Q: The target is the endodeoxyribonuclease RusA from Planctomycetia: MPHLEFTVDGPPVSNQTKDKANLRAWRDAIRSEAARCWAGKAPLKGRLKCTILNFHEGEYASLDDDNMVKPIRDAMNGLIYEDDSQICYSETIHISIDAPIRIRRASPILLAAYSKGDEFLYIRIDDLPDFLQLPQ

The starting minibinder is: MEDEKLYVQVFFRQGDDVLIYTYRNGNGKLSEKKSKTIEVNGKPVKVTAPINADEFSEEIRKEAEKIVEKLIKKGLKELQ

In silico complex, binder last:
């Protein structure tokens, strides 16, 4: 079971945007949903894995990983974890909602968001695994 | 002025996996939409379309069923 799992409506906002009010609103939206799901628990300590899936329209995403990820991780500082330096394993995937897809171990909240037919992000915080399996 | 747009999703469950096939006709965005579950070959299928009325129009319903049959055939082939 993850420590935290939630979705937010897309599209994501770039860390480099000139529209700083929009960036603040984006971070606030993420923090608000994360806070609702966290329900007042203390921030996690130790090393974490953060997974961010961007379900976008069209063939290609418009935002590169670094600019998408930073506002999202910053929004959870002091809430889910003390500092995003605790994230030692980061997984970011851009996925077109227009293409067929196979999702293994799909959670109910992911499927519910997918069913809306609009862009969304899926965000998940886990413990690191006991060990990493090297590719063969 | 703009054509009615149709968005069809078919979900298949295979053990721990979910396969999702999506069809979108026309431009990608839907200003107002309605979802309905219909039954095709004994399976529930979710269809979403831009609807201004309480029910899908017959033309939209026929087009959706045609697309659903194609997606079901495609999905059943993948499950074998």
């Amino acid at each position: 079971m993850p420590h935290l799992e939630f979705t937010v409506d897309g599209p994501p906002v770039s860390n480099q945007t000139k529209d700083k009010a929009n960036l603040r609103a984006w971070r606030d939206a993420i923090r608000s949903e994360a806070a609702r799901c966290w329900a007042g628990k203390a921030p996690l300590k130790g090393r974490l894995k953060c997974t961010i899936l961007n379900f976008h329209e069209g063939e290609y995403a418009s935002l590169d990983d670094d600019n998408m990820v930073k506002p999202i991780r910053d929004a959870m500082n002091g809430l889910i974890y003390e500092d995003d330096s605790q994230i030692c394993y980061s997984e970011t995937i851009h996925i077109s909602i227009d293409a067929p897809i196979r999702i293994r171990r799909a959670s109910p909240i992911l499927l519910a968001a997918y069913s809306k037919g609009d862009e969304f992000l899926y965000i998940r915080i886990d413990d690191l695994p006991d060990f990493l399996q090297l590719p063969q | 002025m703009e054509d009615e747009k149709l968005y069809v999703q078919v979900f298949f469950r295979q053990g721990d996996d979910v396969l999702i096939y999506t069809y979108r006709n026309g431009n990608g965005k839907l200003s107002e939409k309605k979802s309905k579950t219909i039954e095709v070959n004994g399976k529930p299928v979710k269809v979403t379309a831009p609807i201004n009325a309480d029910e899908f129009s017959e033309e939209i319903r026929k087009e959706a069923e045609k697309i659903v049959e194609k997606l079901i055939k495609k999905g059943l082939k993948e499950l074998q």

A: Every structure and every shift in binding described here is a computed prediction, not a measurement.

Q: The first step changes the binder's isoleucine 20 to leucine. Does that make a weaker or stronger partner for the target?

A: Far weaker, by prediction. Ile20, on the binder's second strand, pairs its backbone with target Ile101 and rests against Ile101 and Tyr114. With leucine, no reliable bound arrangement emerges. The two side chains are the same size, so the fit probably depends on isoleucine's branching near the backbone, which also suits a strand.

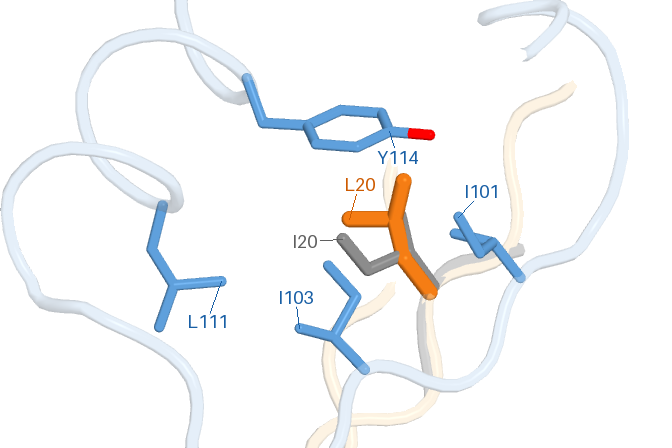
Isoleucine 20 to leucine, with the old side chain gray, the new one orange, and target Ile101, Ile103, Leu111 and Tyr114 blue. The close-ups each come from a single predicted structure, whose polar contacts are dashed; only those that persist from model to model count as bonds in the text.

Q: Does glycine 28 to leucine give a stronger binder than the incumbent, still the starting design?

A: No, it is predicted to be much weaker. Binder Gly28 sits in a loop and only grazes target Glu57, and the variant cannot be placed with confidence. That slight contact explains little; the loop may need glycine's flexibility.

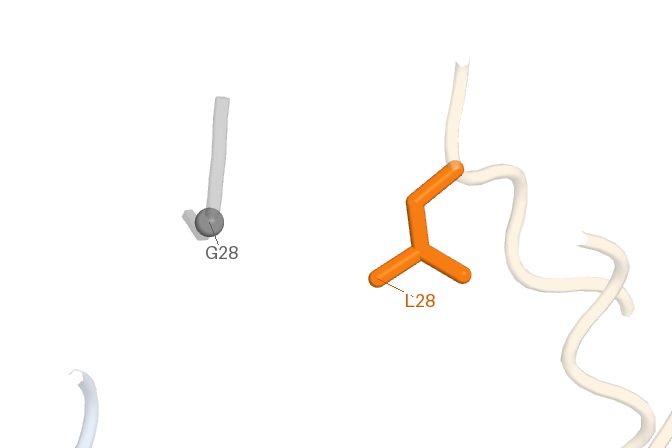
Glycine 28 to leucine, with the variant overlaid on the earlier design's pose.

Q: Is glutamine 9 to glutamate a gain or a loss for binding?

A: A large predicted loss. Gln9, on the binder's first strand, hydrogen-bonds to the backbone of target Tyr114, while the variant has no dependable docking position. Glutamate keeps the shape but lacks the amide's hydrogen donor, which a backbone carbonyl would plausibly need.

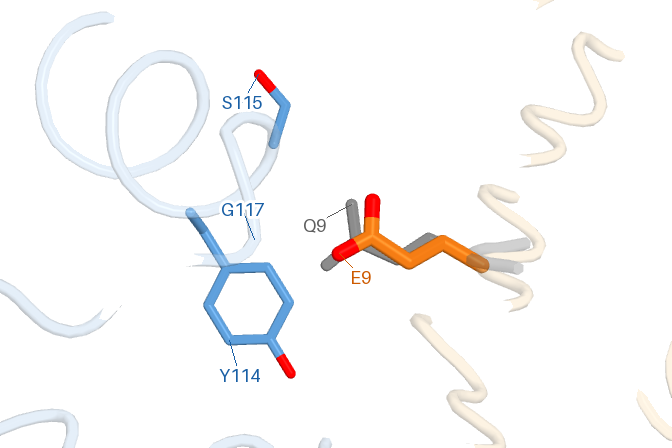
Glutamine 9 to glutamate, beside target Tyr114, Ser115 and Gly117.

Q: Where does the design stand with glutamine 14 to leucine, leucine 19 to aspartate, isoleucine 20 to tryptophan and lysine 46 to threonine?

A: Far behind the incumbent in modelled binding, with no convincing complex. Beforehand, binder Gln14 hydrogen-bonds to target Arg102, binder Leu19 leans on that arginine, and binder Lys46 brushes target Ser115. Tryptophan may be too bulky for the spot against target Ile101 and Tyr114, but no single change can be blamed.

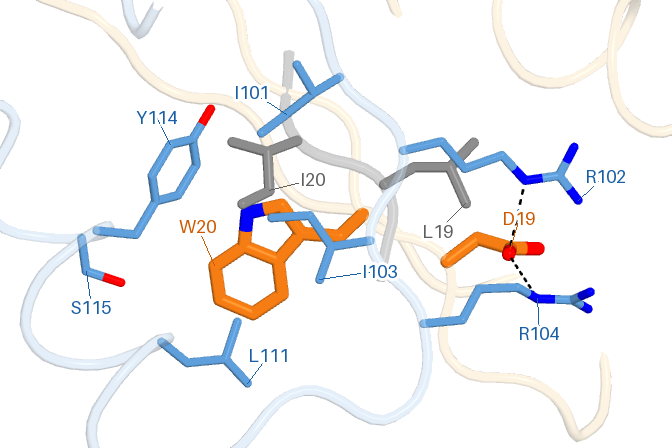
Isoleucine 20 to tryptophan and leucine 19 to aspartate, near target Ile101, Arg102, Ile103 and Tyr114.

Q: Do aspartate 16 to glutamate, leucine 30 to tyrosine, threonine 48 to alanine and proline 50 to arginine together raise binding?

A: They do in the prediction, and this becomes the incumbent. Binder loop residue 16 keeps its backbone bond to target Arg105 and adds one to Ala106. On the binder's fourth strand, where Pro50 has no lasting contact, Arg50 lies against target Ser115 and bonds to its backbone, probably helped by its reach. Binder positions 30 and 48 stay off the interface.

Elsewhere, binder Asn27 gains bonds to target Lys116 and Asp118, and binder Asp17 to target Arg105, while binder Gln14 and Asp17 release target Arg102. The credit belongs to the four changes as a group.

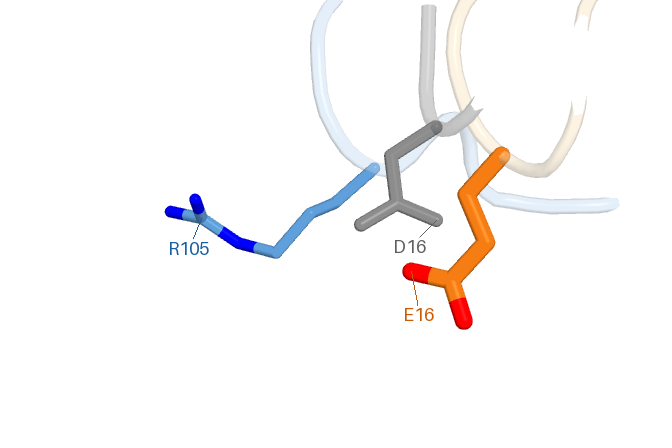
Aspartate 16 to glutamate, beside target Arg105.

Q: How does arginine 24 to tyrosine alter the way the binder recognises the target?

A: Predicted recognition worsens sharply. Arg24, on the binder's second strand, forms salt bridges with target Glu57 and Asp98, touches Ile97 and bonds to the Gly117 backbone. Tyrosine merely rests on Asp98, and binder Asn27 loses its bond to target Lys116. This acidic patch seems to want a positive charge.

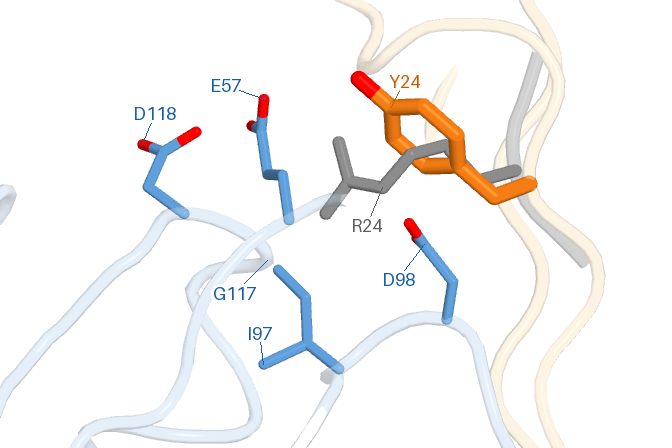
Arginine 24 to tyrosine, among target Glu57, Ile97, Asp98, Gly117 and Asp118.

Q: Does valine 18 to leucine make a weaker or stronger partner?

A: A much weaker one is expected. Val18, on the binder's second strand, pairs with the backbone of target Ile103 and nestles against Ala106 and Leu111. Leucine leaves the binding position uncertain. As at position 20, a side chain branched near the backbone appears to fit better.

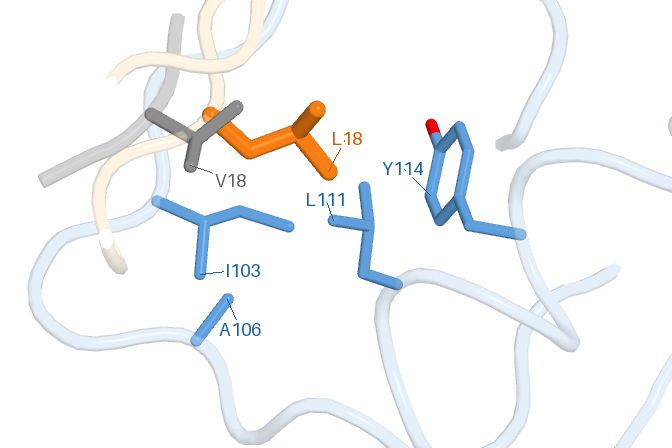
Valine 18 to leucine, with target Ile103, Ala106, Leu111 and Tyr114.

Q: Is the alanine 53 to serine variant a stronger binder than the incumbent?

A: Yes, stronger as modelled, and the change is kept. Neither residue, on the binder's fourth strand, holds a contact with the target. Binder Arg50 now also touches target Lys116, so the benefit may be indirect.

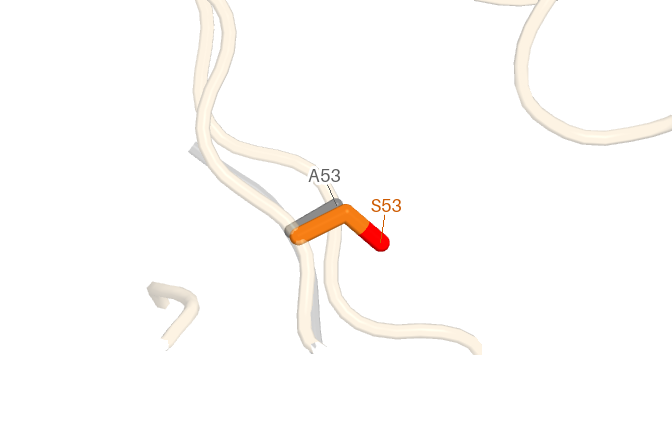
Alanine 53 to serine, with no target residue near enough to show.

Q: Is glutamate 63 to lysine a gain or a loss?

A: Seemingly neither; computed binding is about level, so the incumbent stays. This position on the binder's helix is off the interface with either charge. Binder Arg50 slips off target Lys116 at no evident cost, which cautions against crediting that contact for the previous gain.

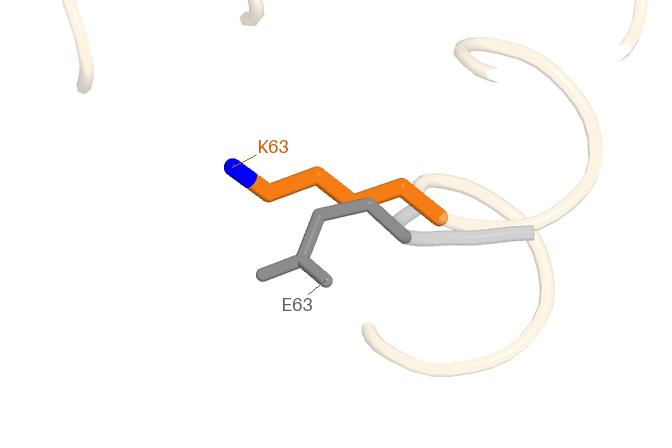
Glutamate 63 to lysine on the binder.

Q: Where do arginine 13 to leucine, leucine 19 to valine, tyrosine 21 to lysine and arginine 24 to leucine leave the design?

A: Far behind the incumbent, with no trustworthy complex predicted. In the incumbent, binder Arg13 skims target Leu111, while binder Leu19 and Tyr21 lie against target Arg102 and Pro100. Leucine cannot replace binder Arg24's salt bridges to target Glu57 and Asp98, a likely cost, though this step does not isolate it.

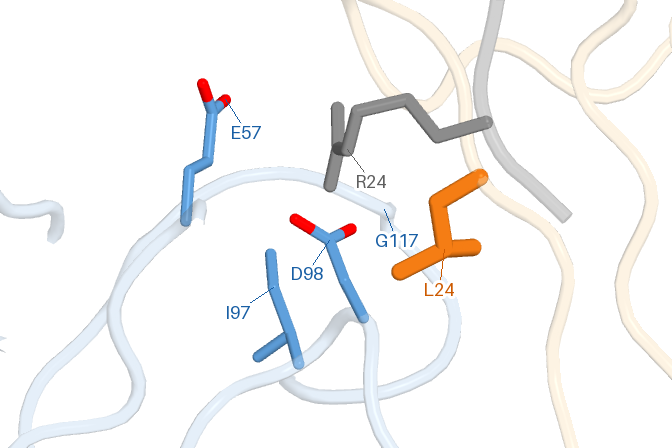
Arginine 24 to leucine, overlaid on the earlier pose, with target Glu57, Ile97, Asp98 and Gly117.

Q: Does binding rise with asparagine 25 to aspartate, alanine 49 to valine, arginine 50 to lysine and isoleucine 60 to aspartate?

A: It doesn't; predicted binding falls. Binder Lys50 keeps arginine's hold on target Ser115 but not on Lys116, and the other three positions make no lasting contact before or after. Binder Val18 gains packing with target Ile103, while binder Gln9 loses it with target Ser115. These small shifts point to no clear cause.

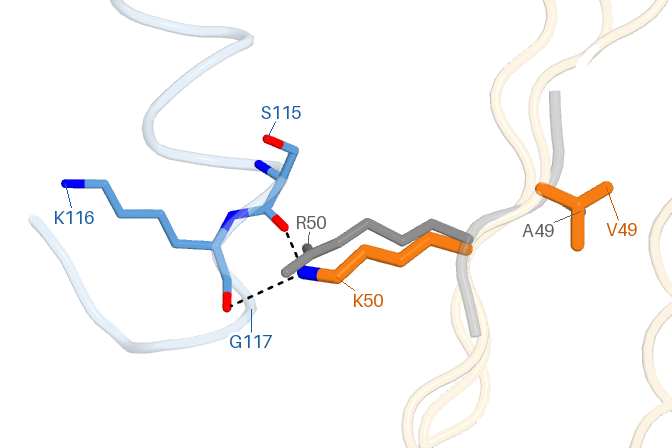
Arginine 50 to lysine and alanine 49 to valine, near target Ser115, Lys116 and Gly117.

Q: How is recognition altered by glutamate 16 to isoleucine, isoleucine 20 to phenylalanine, asparagine 27 to histidine and arginine 50 to methionine?

A: It worsens greatly in the prediction, which finds no settled placement. All four original residues touch the target: Glu16 at target Arg105 and Ala106, Ile20 at target Ile101 and Tyr114, Asn27 at target Lys116 and Asp118, and Arg50 at target Ser115 and Lys116. Crowding by phenylalanine and methionine's lack of a side-chain donor could both contribute.

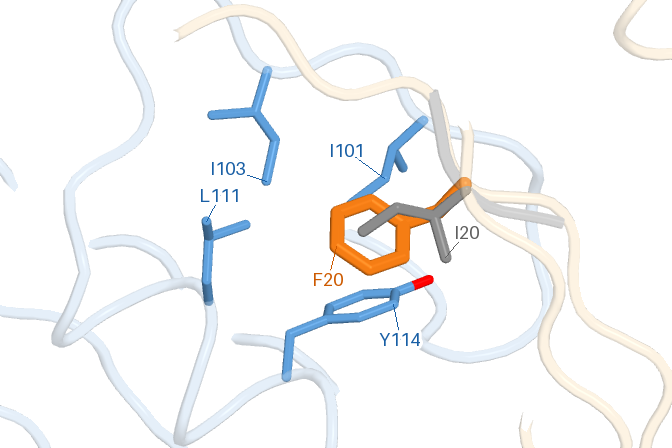
Isoleucine 20 to phenylalanine, with target Ile101, Ile103, Leu111 and Tyr114.

Q: Is the isoleucine 51 to threonine variant a weaker or stronger partner?

A: Far weaker, as computed. Neither residue engages the target, yet neighbouring binder Arg50 loses its bond to target Ser115, binder Gln9 its packing there, and binder Asn27 its bond to target Asp118. Isoleucine may brace the binder's fourth strand in a way the smaller, polar threonine cannot.

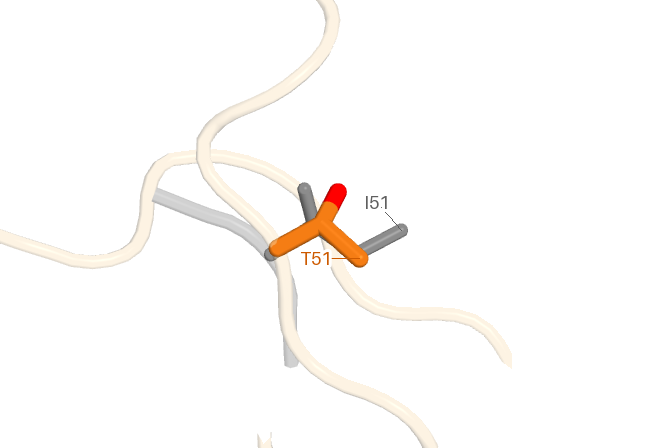
Isoleucine 51 to threonine on the binder.

Q: Does isoleucine 60 to aspartate alone give a stronger binder than the incumbent?

A: No, a weaker one by prediction. This helix position stays clear of the target. Binder Gln14 and Asp17 return to target Arg102, while binder Asp17 and Asn27 lose bonds to target Arg105 and Asp118. A charge in place of a hydrophobic residue may disturb the fold, and could also account for the earlier combined step that includes it.

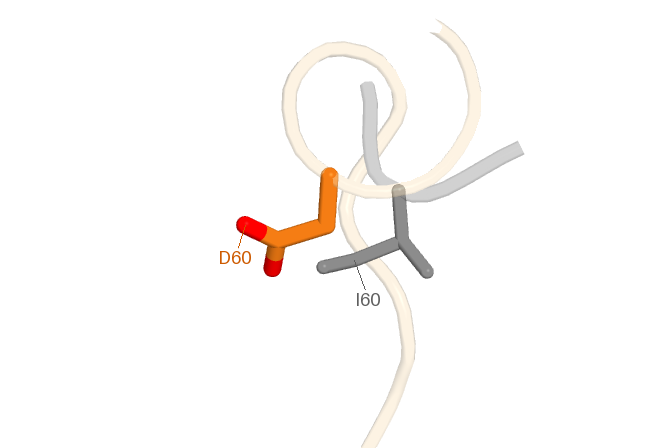
Isoleucine 60 to aspartate, with no target residue close enough to draw.

Q: Are aspartate 17 to glutamine, threonine 22 to phenylalanine, arginine 24 to isoleucine and asparagine 27 to glutamine a gain or a loss together?

A: A heavy predicted loss, leaving no credible docking. In the incumbent, binder Asp17 pairs with target Arg104, and binder Arg24 with target Glu57 and Asp98. Binder Thr22 bonds to target Ile97, and binder Asn27 to target Lys116 and Asp118. Removing two complementary charges probably hurts, though the four effects cannot be separated.

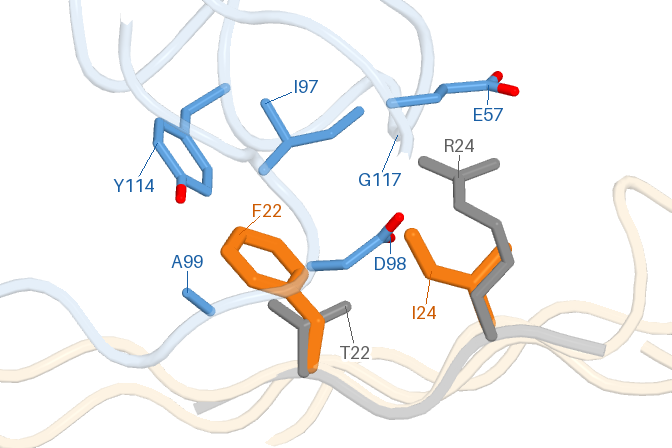
Arginine 24 to isoleucine and threonine 22 to phenylalanine, overlaid on the earlier pose, near target Glu57, Ile97, Asp98 and Tyr114.

Q: Where does glutamate 78 to proline stand relative to the incumbent?

A: Far behind in expected binding. Glu78 reaches from the binder's helix to form a salt bridge with target Arg102; proline loses that contact and may distort the helix. Binder Gln14 and Asp17 take up the arginine, but binder Glu16 and Asp17 lose bonds to target Ala106 and Arg105, and binder Gln9 leaves target Ser115.

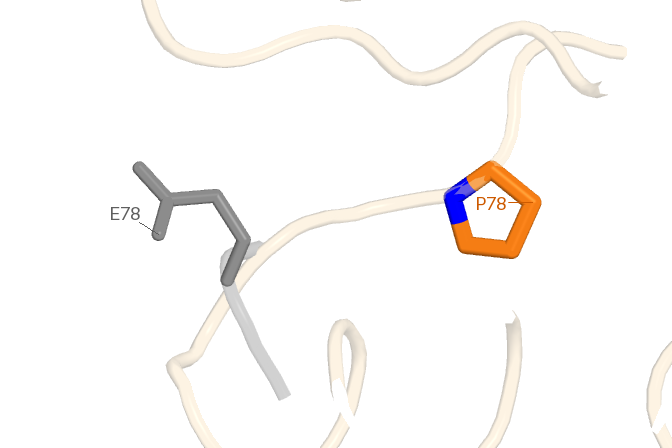
Glutamate 78 to proline, with the old binder overlaid on the new pose.

Q: Does phenylalanine 12 to leucine raise binding?

A: It does, as modelled, and this is the new incumbent. Neither residue, on the binder's first strand, holds onto the target. Binder Glu16 gains packing and a salt bridge with target Arg105, and binder Asp17 a bridge with target Arg102. Meanwhile binder Gln9 and Phe11 come off target Ser115, and binder Glu16 off target Ala106. The smaller side chain may let the sheet settle toward the target's arginines.

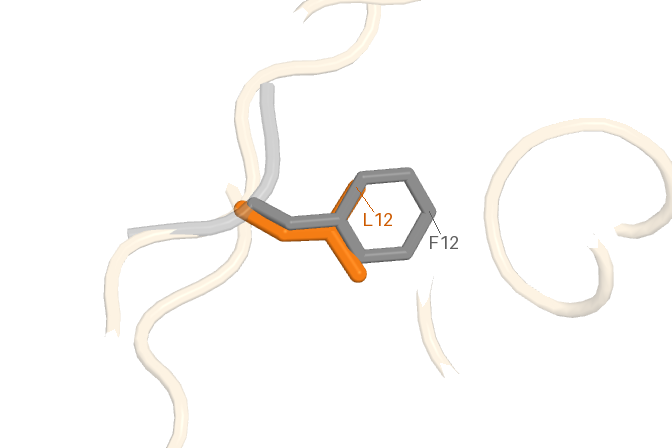
Phenylalanine 12 to leucine on the binder.

Q: How does lysine 46 to phenylalanine alter recognition?

A: Predicted recognition becomes far worse. This position on the binder's fourth strand has no stable target contact either way. Binder Phe11, Thr22 and Arg24 actually gain contacts with target Ser115, Ile97 and Glu57, respectively, so the contacts do not explain the result.

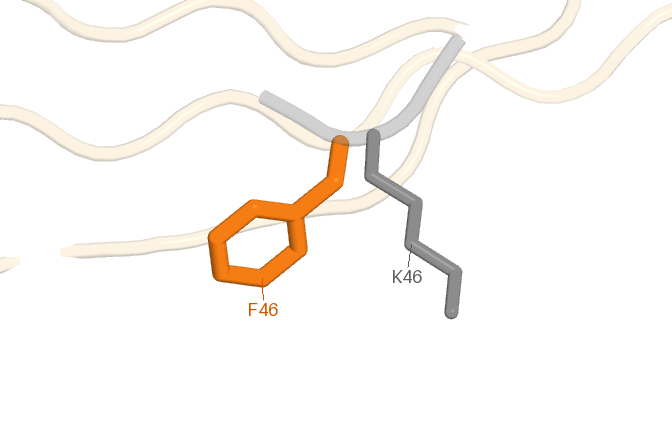
Lysine 46 to phenylalanine on the binder.

Q: Do glutamate 16 to glutamine, asparagine 27 to glutamate, arginine 50 to glutamine and glutamate 78 to serine make a weaker or stronger partner?

A: Far weaker by prediction, with no well-defined complex. Binder Glu16 and Glu78 supply the charges that meet target Arg105 and Arg102, and binder Arg50 holds target Ser115. Binder Asn27 only brushes target Lys116 and Asp118, and the latter might repel a glutamate. Poorer charge matching is plausible, but no change is isolated.

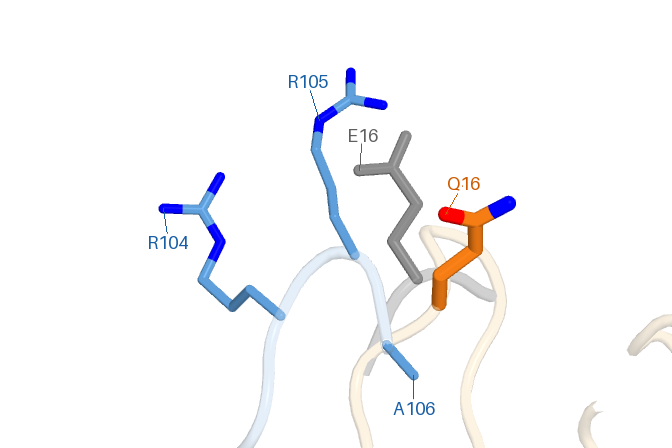
Glutamate 16 to glutamine, beside target Arg104, Arg105 and Ala106.

Q: Which design is best overall?

A: It carries phenylalanine 12 to leucine, aspartate 16 to glutamate, leucine 30 to tyrosine, threonine 48 to alanine, proline 50 to arginine and alanine 53 to serine. Its predicted binding is far better than the start's, and its interface is modelled with confidence. Its sequence is: MEDEKLYVQVFLRQGEDVLIYTYRNGNGKYSEKKSKTIEVNGKPVKVAARINSDEFSEEIRKEAEKIVEKLIKKGLKELQ

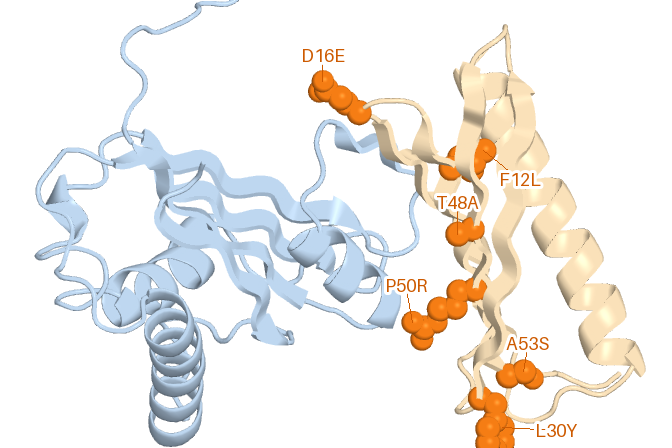
The final complex, with the target pale blue, the binder pale orange and side chains that differ from the start as orange spheres.

Q: What does this target want from a binder?

A: The predictions favor a strand that pairs with the backbone of target Ile101 and Ile103, with binder Val18 and Ile20 fitting against target Leu111 and Tyr114. Even leucine fares badly at either position. Alongside, binder Leu19 and Tyr21 cover target Arg102 and Pro100.

Around that strand they favor matched charges: acidic residues at binder positions 16, 17 and 78 for target Arg102, Arg104 and Arg105, and arginine at binder position 24 for target Asp98. Hydrogen-bond donors, here binder Gln9 and Arg50, suit the backbone of target Tyr114 and Ser115.

Away from the interface, they favor binder Leu12 and Ser53, and keeping Gly28, Lys46, Ile51 and Ile60. They argue against reshaping the hydrophobic pair, neutralising the paired charges, putting proline at position 78, or making an isoleucine polar just because it does not touch the target.